Mutating an antibody Fv against a DUF2249 domain

Target, a DUF2249 domain-containing protein from an Ignavibacteriota bacterium: MAINKITFDHRLNQGDYEAEKIFNTYKKINEGDEIALLTKSDPKKLYYKLFSKTRGSFHWVPLKEGPNEWKVIIEKSLTI

Starting Fv: VH: EVQLVESGGGLVQPGGSLRLSCAASGFTISRYRMTWVRQAPGKGLEWVSVIFVSGSTNYADSVKGRFTISRHNSKNTLFLQMNSLRAEDTAVYYCARLIYGRGMDVWGQGTTVTVSS VL: DIQMTQSPSSLSASVGDRVTITCRASQSIDIFLNWYQQKPGKAPKLLIFAASYLHTGAPSRFSGSGSGTDFTLTISSLQPEDFATYYCQQDESPPPWTFGQGTKLEIK

Predicted structure:
Amino acid sequence: MAINKITFDHRLNQGDYEAEKIFNTYKKINEGDEIALLTKSDPKKLYYKLFSKTRGSFHWVPLKEGPNEWKVIIEKSLTI
Amino acid sequence: EVQLVESGGGLVQPGGSLRLSCAASGFTISRYRMTWVRQAPGKGLEWVSVIFVSGSTNYADSVKGRFTISRHNSKNTLFLQMNSLRAEDTAVYYCARLIYGRGMDVWGQGTTVTVSS
Amino acid sequence: DIQMTQSPSSLSASVGDRVTITCRASQSIDIFLNWYQQKPGKAPKLLIFAASYLHTGAPSRFSGSGSGTDFTLTISSLQPEDFATYYCQQDESPPPWTFGQGTKLEIK
């Protein structure tokens, strides 16, 4: 069983339109698939925008947590 | 069932050491931030330490240099090594799972540490 | 460090009352505030995260509001089981993550 992984590299720009792109991708992926998110700063605002759109149906795994680089895996999951 | 169970508390003299354990079941601790929070008798909650998913750690100033948080992933167990204990370290110690952006959603029952001569 | 100040430190109320507890941060924490309930002899339980999101399994009579520095926990109709101490806690990065001093709610 293959796990799809799609990467969003936001180290160059961040904004509300990027949250929408991540959400649209999230809708298209299968349960167990992953989105990788790369940012220069703590992506908390993006997290809550995604949370509000998905009602928290994802698992957020922060593999790097700053200070100058964040890497987060967003897994599509119905369980915590 | 998601569960955390602390152990290793007890009575110890000032300057002594204790190692607390927190056994997790129903989830994999290495995929979450794991924390220790303490509560002195009749007092409020105080965050003590965190181990991040990456394995990096952070500590409250009151315990920095004396306490070490760690985990053993194959045992699914969190630890707090407490050295150079002081009377003010007397507290109930809780372990908790910290969900990014969602707070501490699972807590253990606590284990009591008493530092007294 | 970000200091969290709760008000009041304690209060008494009757079953059915609407209860409001406030929490103030010493600097802006955006919406990164959680509320916990702790009953005597028990571990805390998460009620509210991100200022206003009700944690799964928490009773719907609990609600939260606020952003920046001023936050409120509201119990719309107090029940006997709501006798507890309530803590706010900021989780703005990076740590330390600080708690308010607590608000003890007593049922008349």

The site spans the target's loop residues D42 and P43, a helical face bearing K44, Y47, Y48, F51 and S52, and strand residues H59 to E65 and E75. Antibody residues are marked VH or VL and numbered sequentially along each chain. All structures and binding effects here are computed, not measured. Each mutant is built from and compared with the incumbent, the best design so far, initially the starting Fv.

1. Q: VH Y100, in CDR-H3, lies against target K44, Y47, W60 and W70 and hydrogen-bonds to D42, the K44 backbone and, through its own backbone, Y47. VL Y53, in CDR-L2, rests on target F51. What does VH Y100D + VL Y53F do? A: Predicted binding is greatly reduced, and the complex cannot be modelled reliably. Aspartate probably fails to fill the ring's space while bringing negative charge near target D42, though the two mutations are not separated.

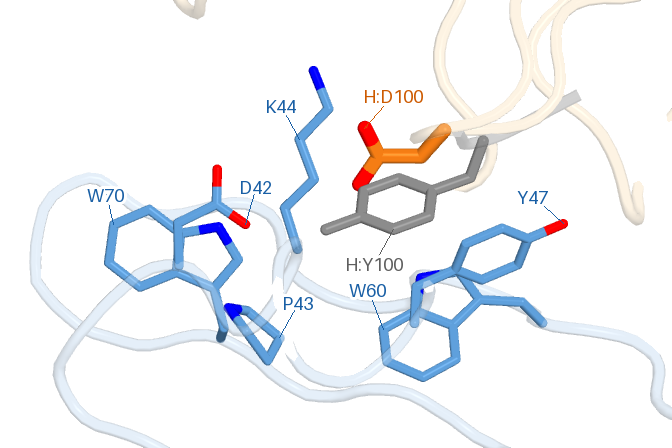
VH Y100D with target D42, K44, Y47 and W60, showing the old side chain in gray, the new in orange and the target's residues in blue. In every panel, a dashed line is a polar contact in that particular model; the text follows the consensus of the predictions, so the two can differ.

2. Q: VL A50, in CDR-L2, sits against target Y48. How does VH Y100A + VL A50F fare? A: This mutant is expected to be a far weaker binder, and its placement is uncertain. Alanine discards the tyrosine's ring and hydroxyl, and phenylalanine may crowd target Y48. Either could be responsible.

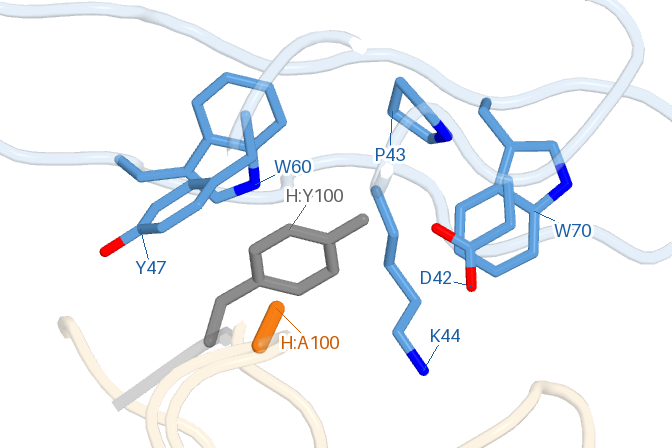
VH Y100A beside target D42, K44, Y47 and W60.

3. Q: VL F49, a framework residue, touches target F51. What follows from VH Y100R + VL F49I, which replaces it along with the CDR-H3 tyrosine? A: Predicted binding falls steeply, and no dependable binding mode emerges. Arginine could in principle pair with target D42, but may sit badly beside K44 and mimic the ring poorly. Losing the VL aromatic may add to the cost.

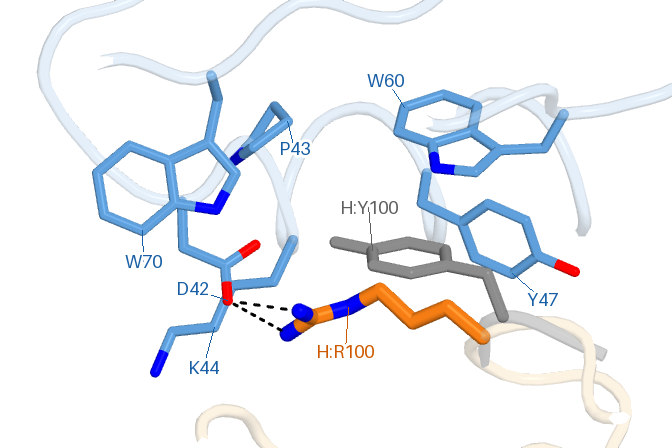
VH Y100R beside target D42, K44, Y47 and W60.

4. Q: VH S54, in CDR-H2, only grazes target P62 and L63, and VH L98, in CDR-H3, has no lasting target contact. What about VH S54D + VH L98N? A: Predicted binding is improved, and this mutant becomes the incumbent. VH D54 brushes target L63 and K64, VH N98 stays off the target, and VH Y100 loses its packing with W70. The contacts do not explain the gain, though attraction to target K64 or a subtle change in CDR-H3 is possible.

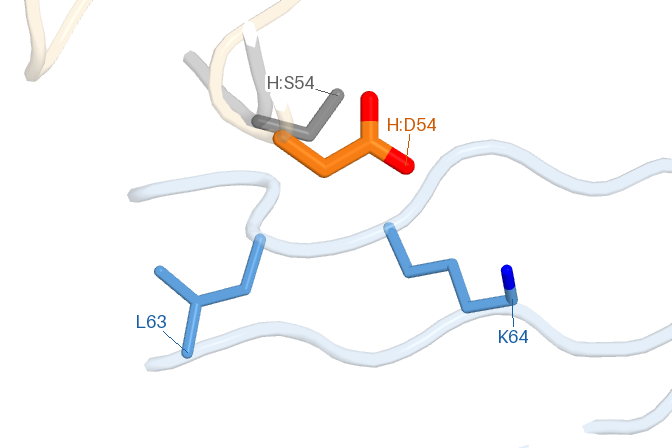
VH S54D with target L63 and K64.

5. Q: VH R31, in CDR-H1, hydrogen-bonds to target H59 and forms a salt bridge with E75. VH G101, in CDR-H3, bonds to target Y48 through its backbone. How does VH R31K + VH G101V compare? A: Predicted binding is essentially unchanged, so the incumbent stays. The lysine loses both interactions, while the valine keeps the backbone bond and packs against target K44, Y47 and Y48. A loss and a gain may cancel, or neither may matter much.

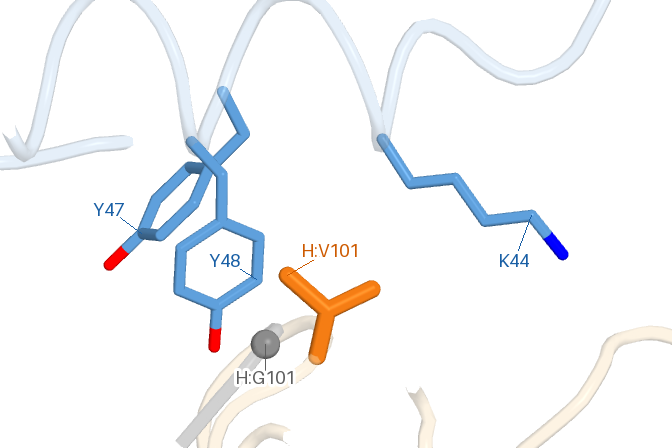
VH G101V with target K44, Y47 and Y48.

6. Q: In CDR-L1, VL I31 contacts target Y48, and VL F32 contacts both K44 and Y48. What is the effect of VL I31S + VL F32Q? A: The result is expected to be a stronger binder, and both mutations are carried forward. The serine leaves the interface, while the glutamine still lies along target K44 and hydrogen-bonds to Y48. VL Y53 now reaches Y48 too, although VL S93 loses a hydrogen bond to target D42. Smaller, polar side chains may suit this edge of the site, but neither mutation can take sole credit.

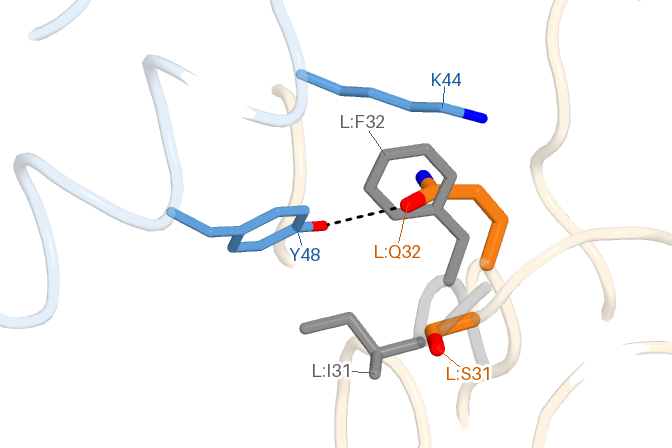
VL F32Q and VL I31S with target K44 and Y48.

7. Q: VL Y53 now rests on target Y48 and F51, while VL S93, in CDR-L3, skims D42 and W70. What does VL Y53G + VL S93I do? A: Predicted binding is reduced. The isoleucine gains packing with target W70, but the glycine contacts nothing, and the VH G101 backbone bond to Y48 disappears. Uncovering the target's aromatic pair probably costs more than the new contact returns.

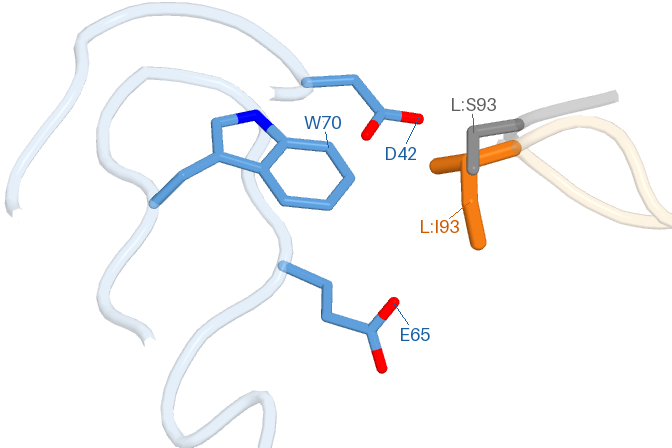
VL S93I with target D42, E65 and W70.

8. Q: VH F52, in CDR-H2, lies against target E65. What happens with VH F52G alone? A: The mutant is expected to be a much weaker binder. Glycine hardly reaches E65, and a new bond from VH R102 to the target G56 backbone does not compensate. The ring may shield the salt bridge between target E65 and VH R33, and glycine may also loosen the loop.

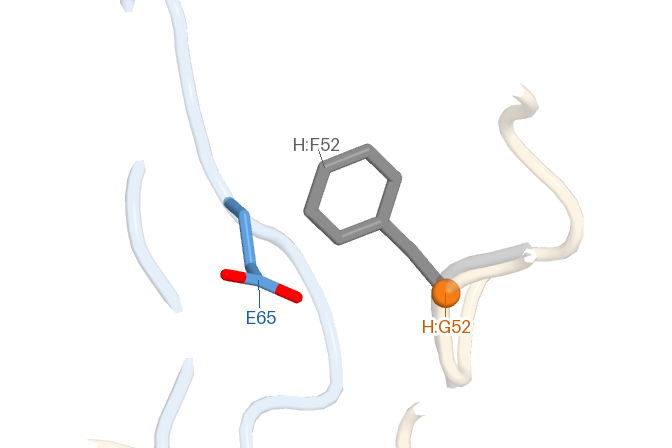
VH F52G with target E65.

9. Q: VL Y53 covers target Y48 and F51. How does VL Y53F fare by itself? A: Predicted binding is about the same, and the incumbent keeps its tyrosine. Phenylalanine makes the same contacts, so the hydroxyl appears dispensable. This also points to VH Y100D as the cause of the loss in mutant 1.

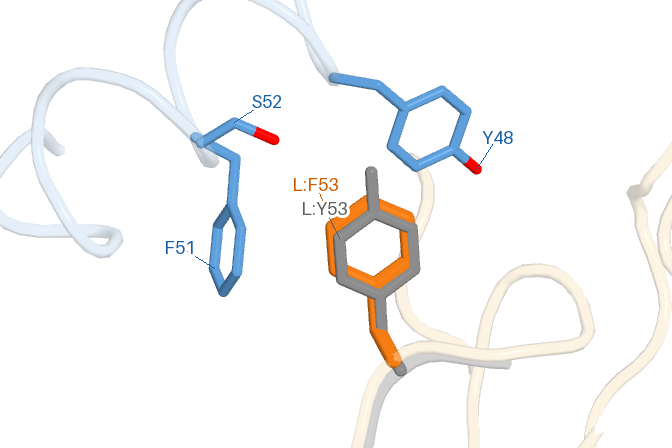
VL Y53F with target Y48, F51 and S52.

10. Q: VH Y100 still engages target D42, K44, Y47 and W60, and VL A50 still meets Y48. What comes of VH Y100Q + VL A50V? A: A large drop in binding is predicted, with no trustworthy model of the complex. Glutamine can hydrogen-bond but lacks a broad, flat ring. Acidic, small, basic and neutral polar replacements have all fared alike, which suggests the tyrosine is needed, although each came with a VL mutation.

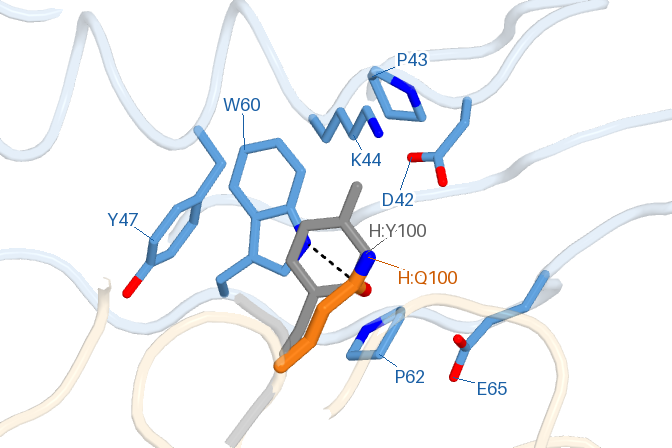
VH Y100Q beside target D42, K44, Y47 and W60.

11. Q: VH R102, in CDR-H3, lies across target Y47 and F51. What does VH R102Q do? A: Predicted binding is improved, making this the new incumbent. Glutamine gives up that packing and hydrogen-bonds to target Y47. A shorter, neutral side chain with a defined polar partner seems to suit this spot better than a long, charged one.

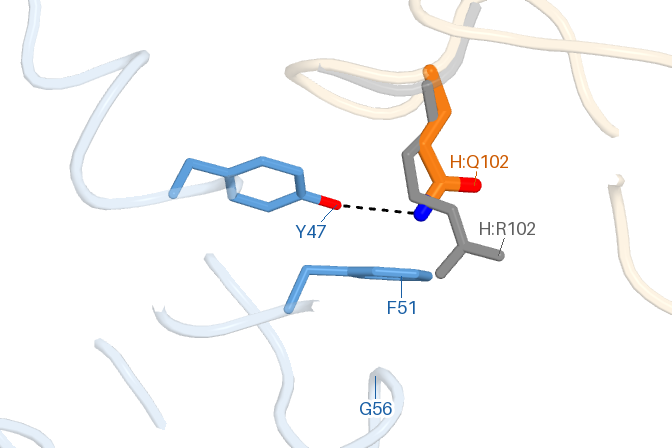
VH R102Q with target Y47, F51 and G56.

12. Q: VH G101 offers only its backbone bond to target Y48. How does VH G101W compare? A: It is expected to be a weaker binder. Tryptophan keeps that bond, adds one to target D42 and packs against D42, K44 and Y48, but VH Y100 loses its backbone bond to Y47. Since valine was tolerated in mutant 5, the larger indole probably disturbs the neighbouring tyrosine.

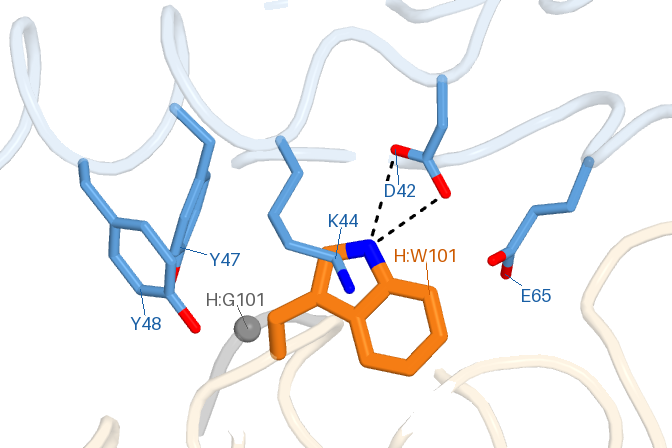
VH G101W with target D42, K44, Y47 and Y48.

13. Q: VH R33, in CDR-H1, forms a salt bridge with target E65, and VL Y53 lies on Y48 and F51. What about VH R33H + VL Y53F? A: Predicted binding is sharply reduced. Histidine touches target P62 and hydrogen-bonds to E65, but the salt bridge goes, as does the packing of VH F52 on E65. VL F53 keeps its contacts and was neutral alone, so the lost arginine is the likely cause.

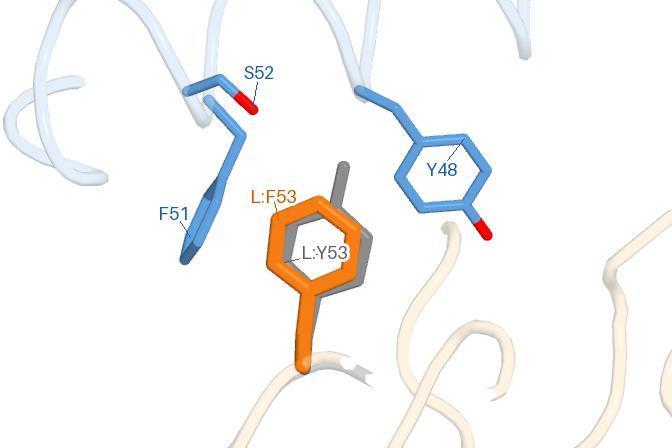
VL Y53F with target Y48, F51 and S52.

14. Q: In the current model, VH R31 touches target V61 and pairs with E75, while VL Q32 only brushes K44 and Y48. What is the effect of VH R31H + VL Q32E? A: Weaker binding is predicted. The glutamate gains a salt bridge with target K44, but the histidine makes only glancing contact, and VL Y53 slips off Y48. The new charge pair may not repay the cost of shedding water, though the blame cannot be assigned to either mutation.

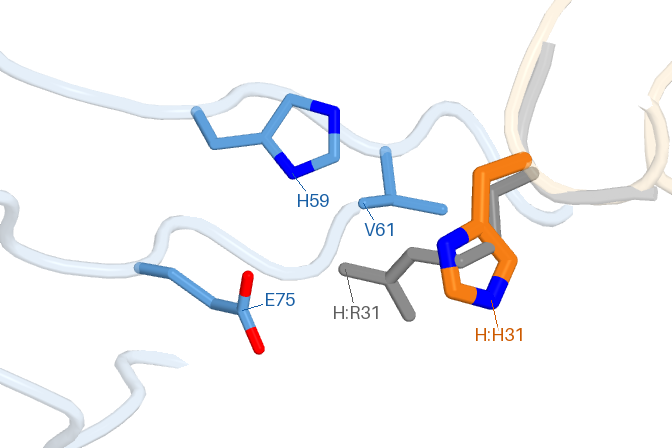
VH R31H with target H59, V61 and E75.

15. Q: With VH R31 on target V61 and E75, and VL Y53 on Y48 and F51, how does VH R31D + VL Y53H fare? A: Predicted binding is reduced. The aspartate has no stable contact, the histidine retains only target F51, and VL F49 also leaves Y48. VL S93 gains contacts with target D42 and W70. Thinner cover of Y48 or repulsion from E75 could account for the decline.

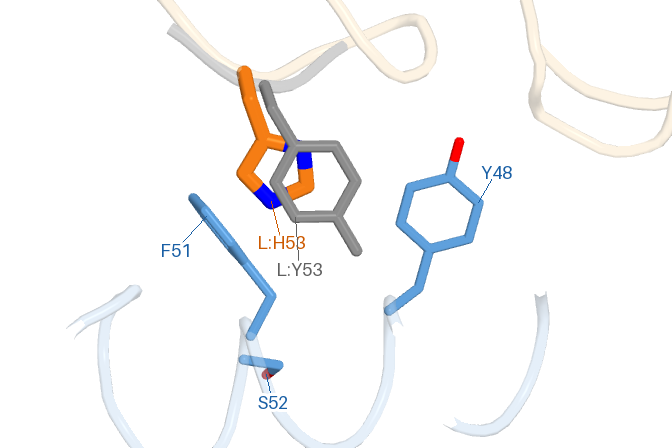
VL Y53H with target Y48, F51 and S52.

16. Q: VH V53, in CDR-H2, sits on target P62 and L63, near where VH R31 meets V61 and E75. What does VH R31V + VH V53L do? A: Predicted binding holds level, and the incumbent stays. VH V31 is out of contact, while the leucine shifts to target V61 and P62, perhaps replacing the arginine's packing. The E75 salt bridge again looks dispensable. VL F49 and VL Y53 both leave target Y48, so that loss alone cannot explain the preceding two results.

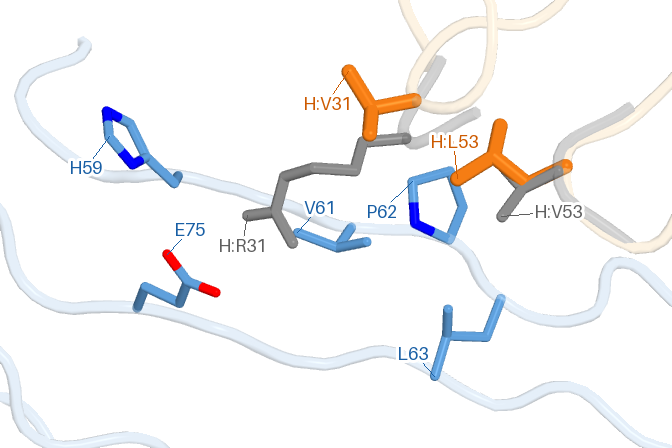
VH V53L and VH R31V with target V61, P62, L63 and E75.

17. Q: VH R33 pairs with target E65, and VL S93 lightly touches D42. What follows from VH R33M + VL S93T? A: This mutant is expected to be a far weaker binder. Methionine scarcely meets E65, and threonine makes only faint contacts around target D42 and W70. Together with the histidine result, this suggests that VH position 33 needs its positive charge, and that length alone is insufficient.

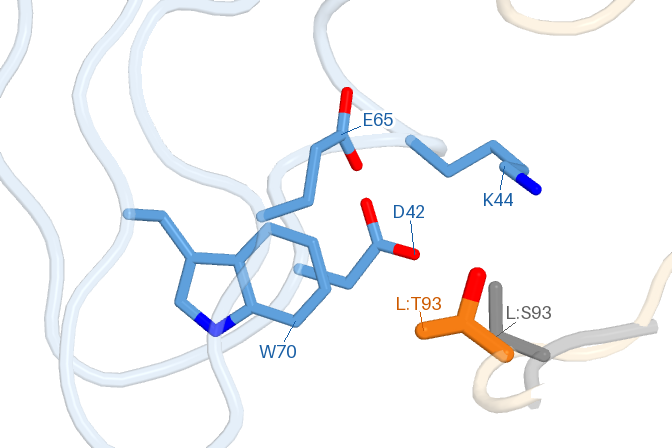
VL S93T with target D42, K44, E65 and W70.

18. Q: VL Q32 grazes target K44 and Y48, and VL Y53 rests on Y48 and F51. How does VL Q32W + VL Y53Q compare? A: Predicted binding is reduced. Tryptophan packs against target K44, K45 and Y48, and VL D91 and VL S93 regain polar contacts with K44 and D42, but VL Q53 loses touch with the target. As with glycine there, the missing ring may outweigh gains elsewhere, though the tryptophan could also contribute.

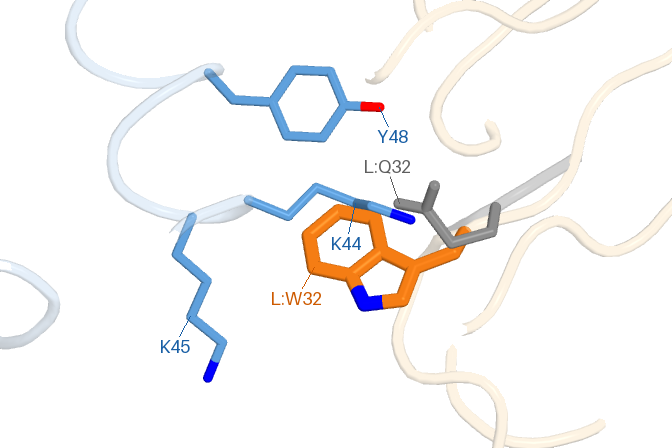
VL Q32W with target K44, K45 and Y48.

The best design overall is mutant 11, which carries VH S54D + VH L98N + VH R102Q + VL I31S + VL F32Q. Its interface is modelled with confidence, and it is expected to be a much stronger binder than the starting Fv.

Final Fv: VH: EVQLVESGGGLVQPGGSLRLSCAASGFTISRYRMTWVRQAPGKGLEWVSVIFVDGSTNYADSVKGRFTISRHNSKNTLFLQMNSLRAEDTAVYYCARNIYGQGMDVWGQGTTVTVSS VL: DIQMTQSPSSLSASVGDRVTITCRASQSIDSQLNWYQQKPGKAPKLLIFAASYLHTGAPSRFSGSGSGTDFTLTISSLQPEDFATYYCQQDESPPPWTFGQGTKLEIK

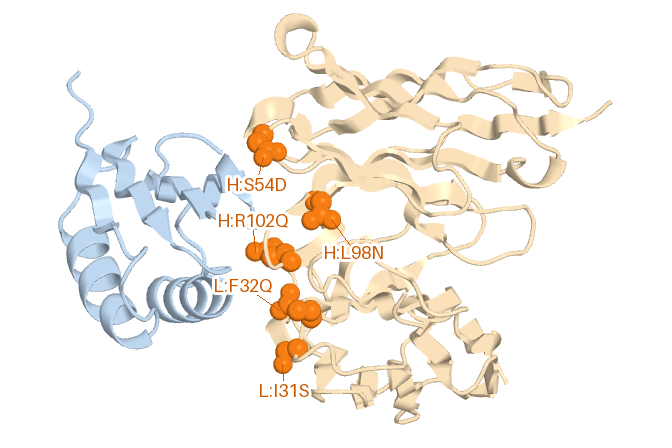
The whole final complex, with the target in pale blue, the Fv in pale orange and side chains that differ from the start as orange spheres.

For this target, the predictions favor three main features: a tyrosine at VH 100, nestled among target K44, Y47, W60 and P62 and bonded to D42; arginine at VH 33 with phenylalanine at VH 52, both engaging target E65; and a six-membered aromatic ring at VL 53, tyrosine or phenylalanine, over target Y48 and F51. VL F49 and VL A50 share that aromatic patch, but neither was varied alone.

Around these, the predictions favor glutamine at VH 102 to bond with target Y47, a small residue at VH 101, and an aliphatic side chain at VH 53 against target P62. They also favor serine and glutamine together at VL 31 and 32, and aspartate and asparagine together at VH 54 and 98. VH 31 is more forgiving: mutants with lysine or valine there hold their ground, while those with histidine or aspartate lose some, each alongside another mutation.

They argue against removing the ring at VH 100, VH 52 or VL 53, neutralizing VH 33, or putting tryptophan at VH 101. Extra contacts do not reliably improve predicted binding, especially when they come at the expense of those central interactions.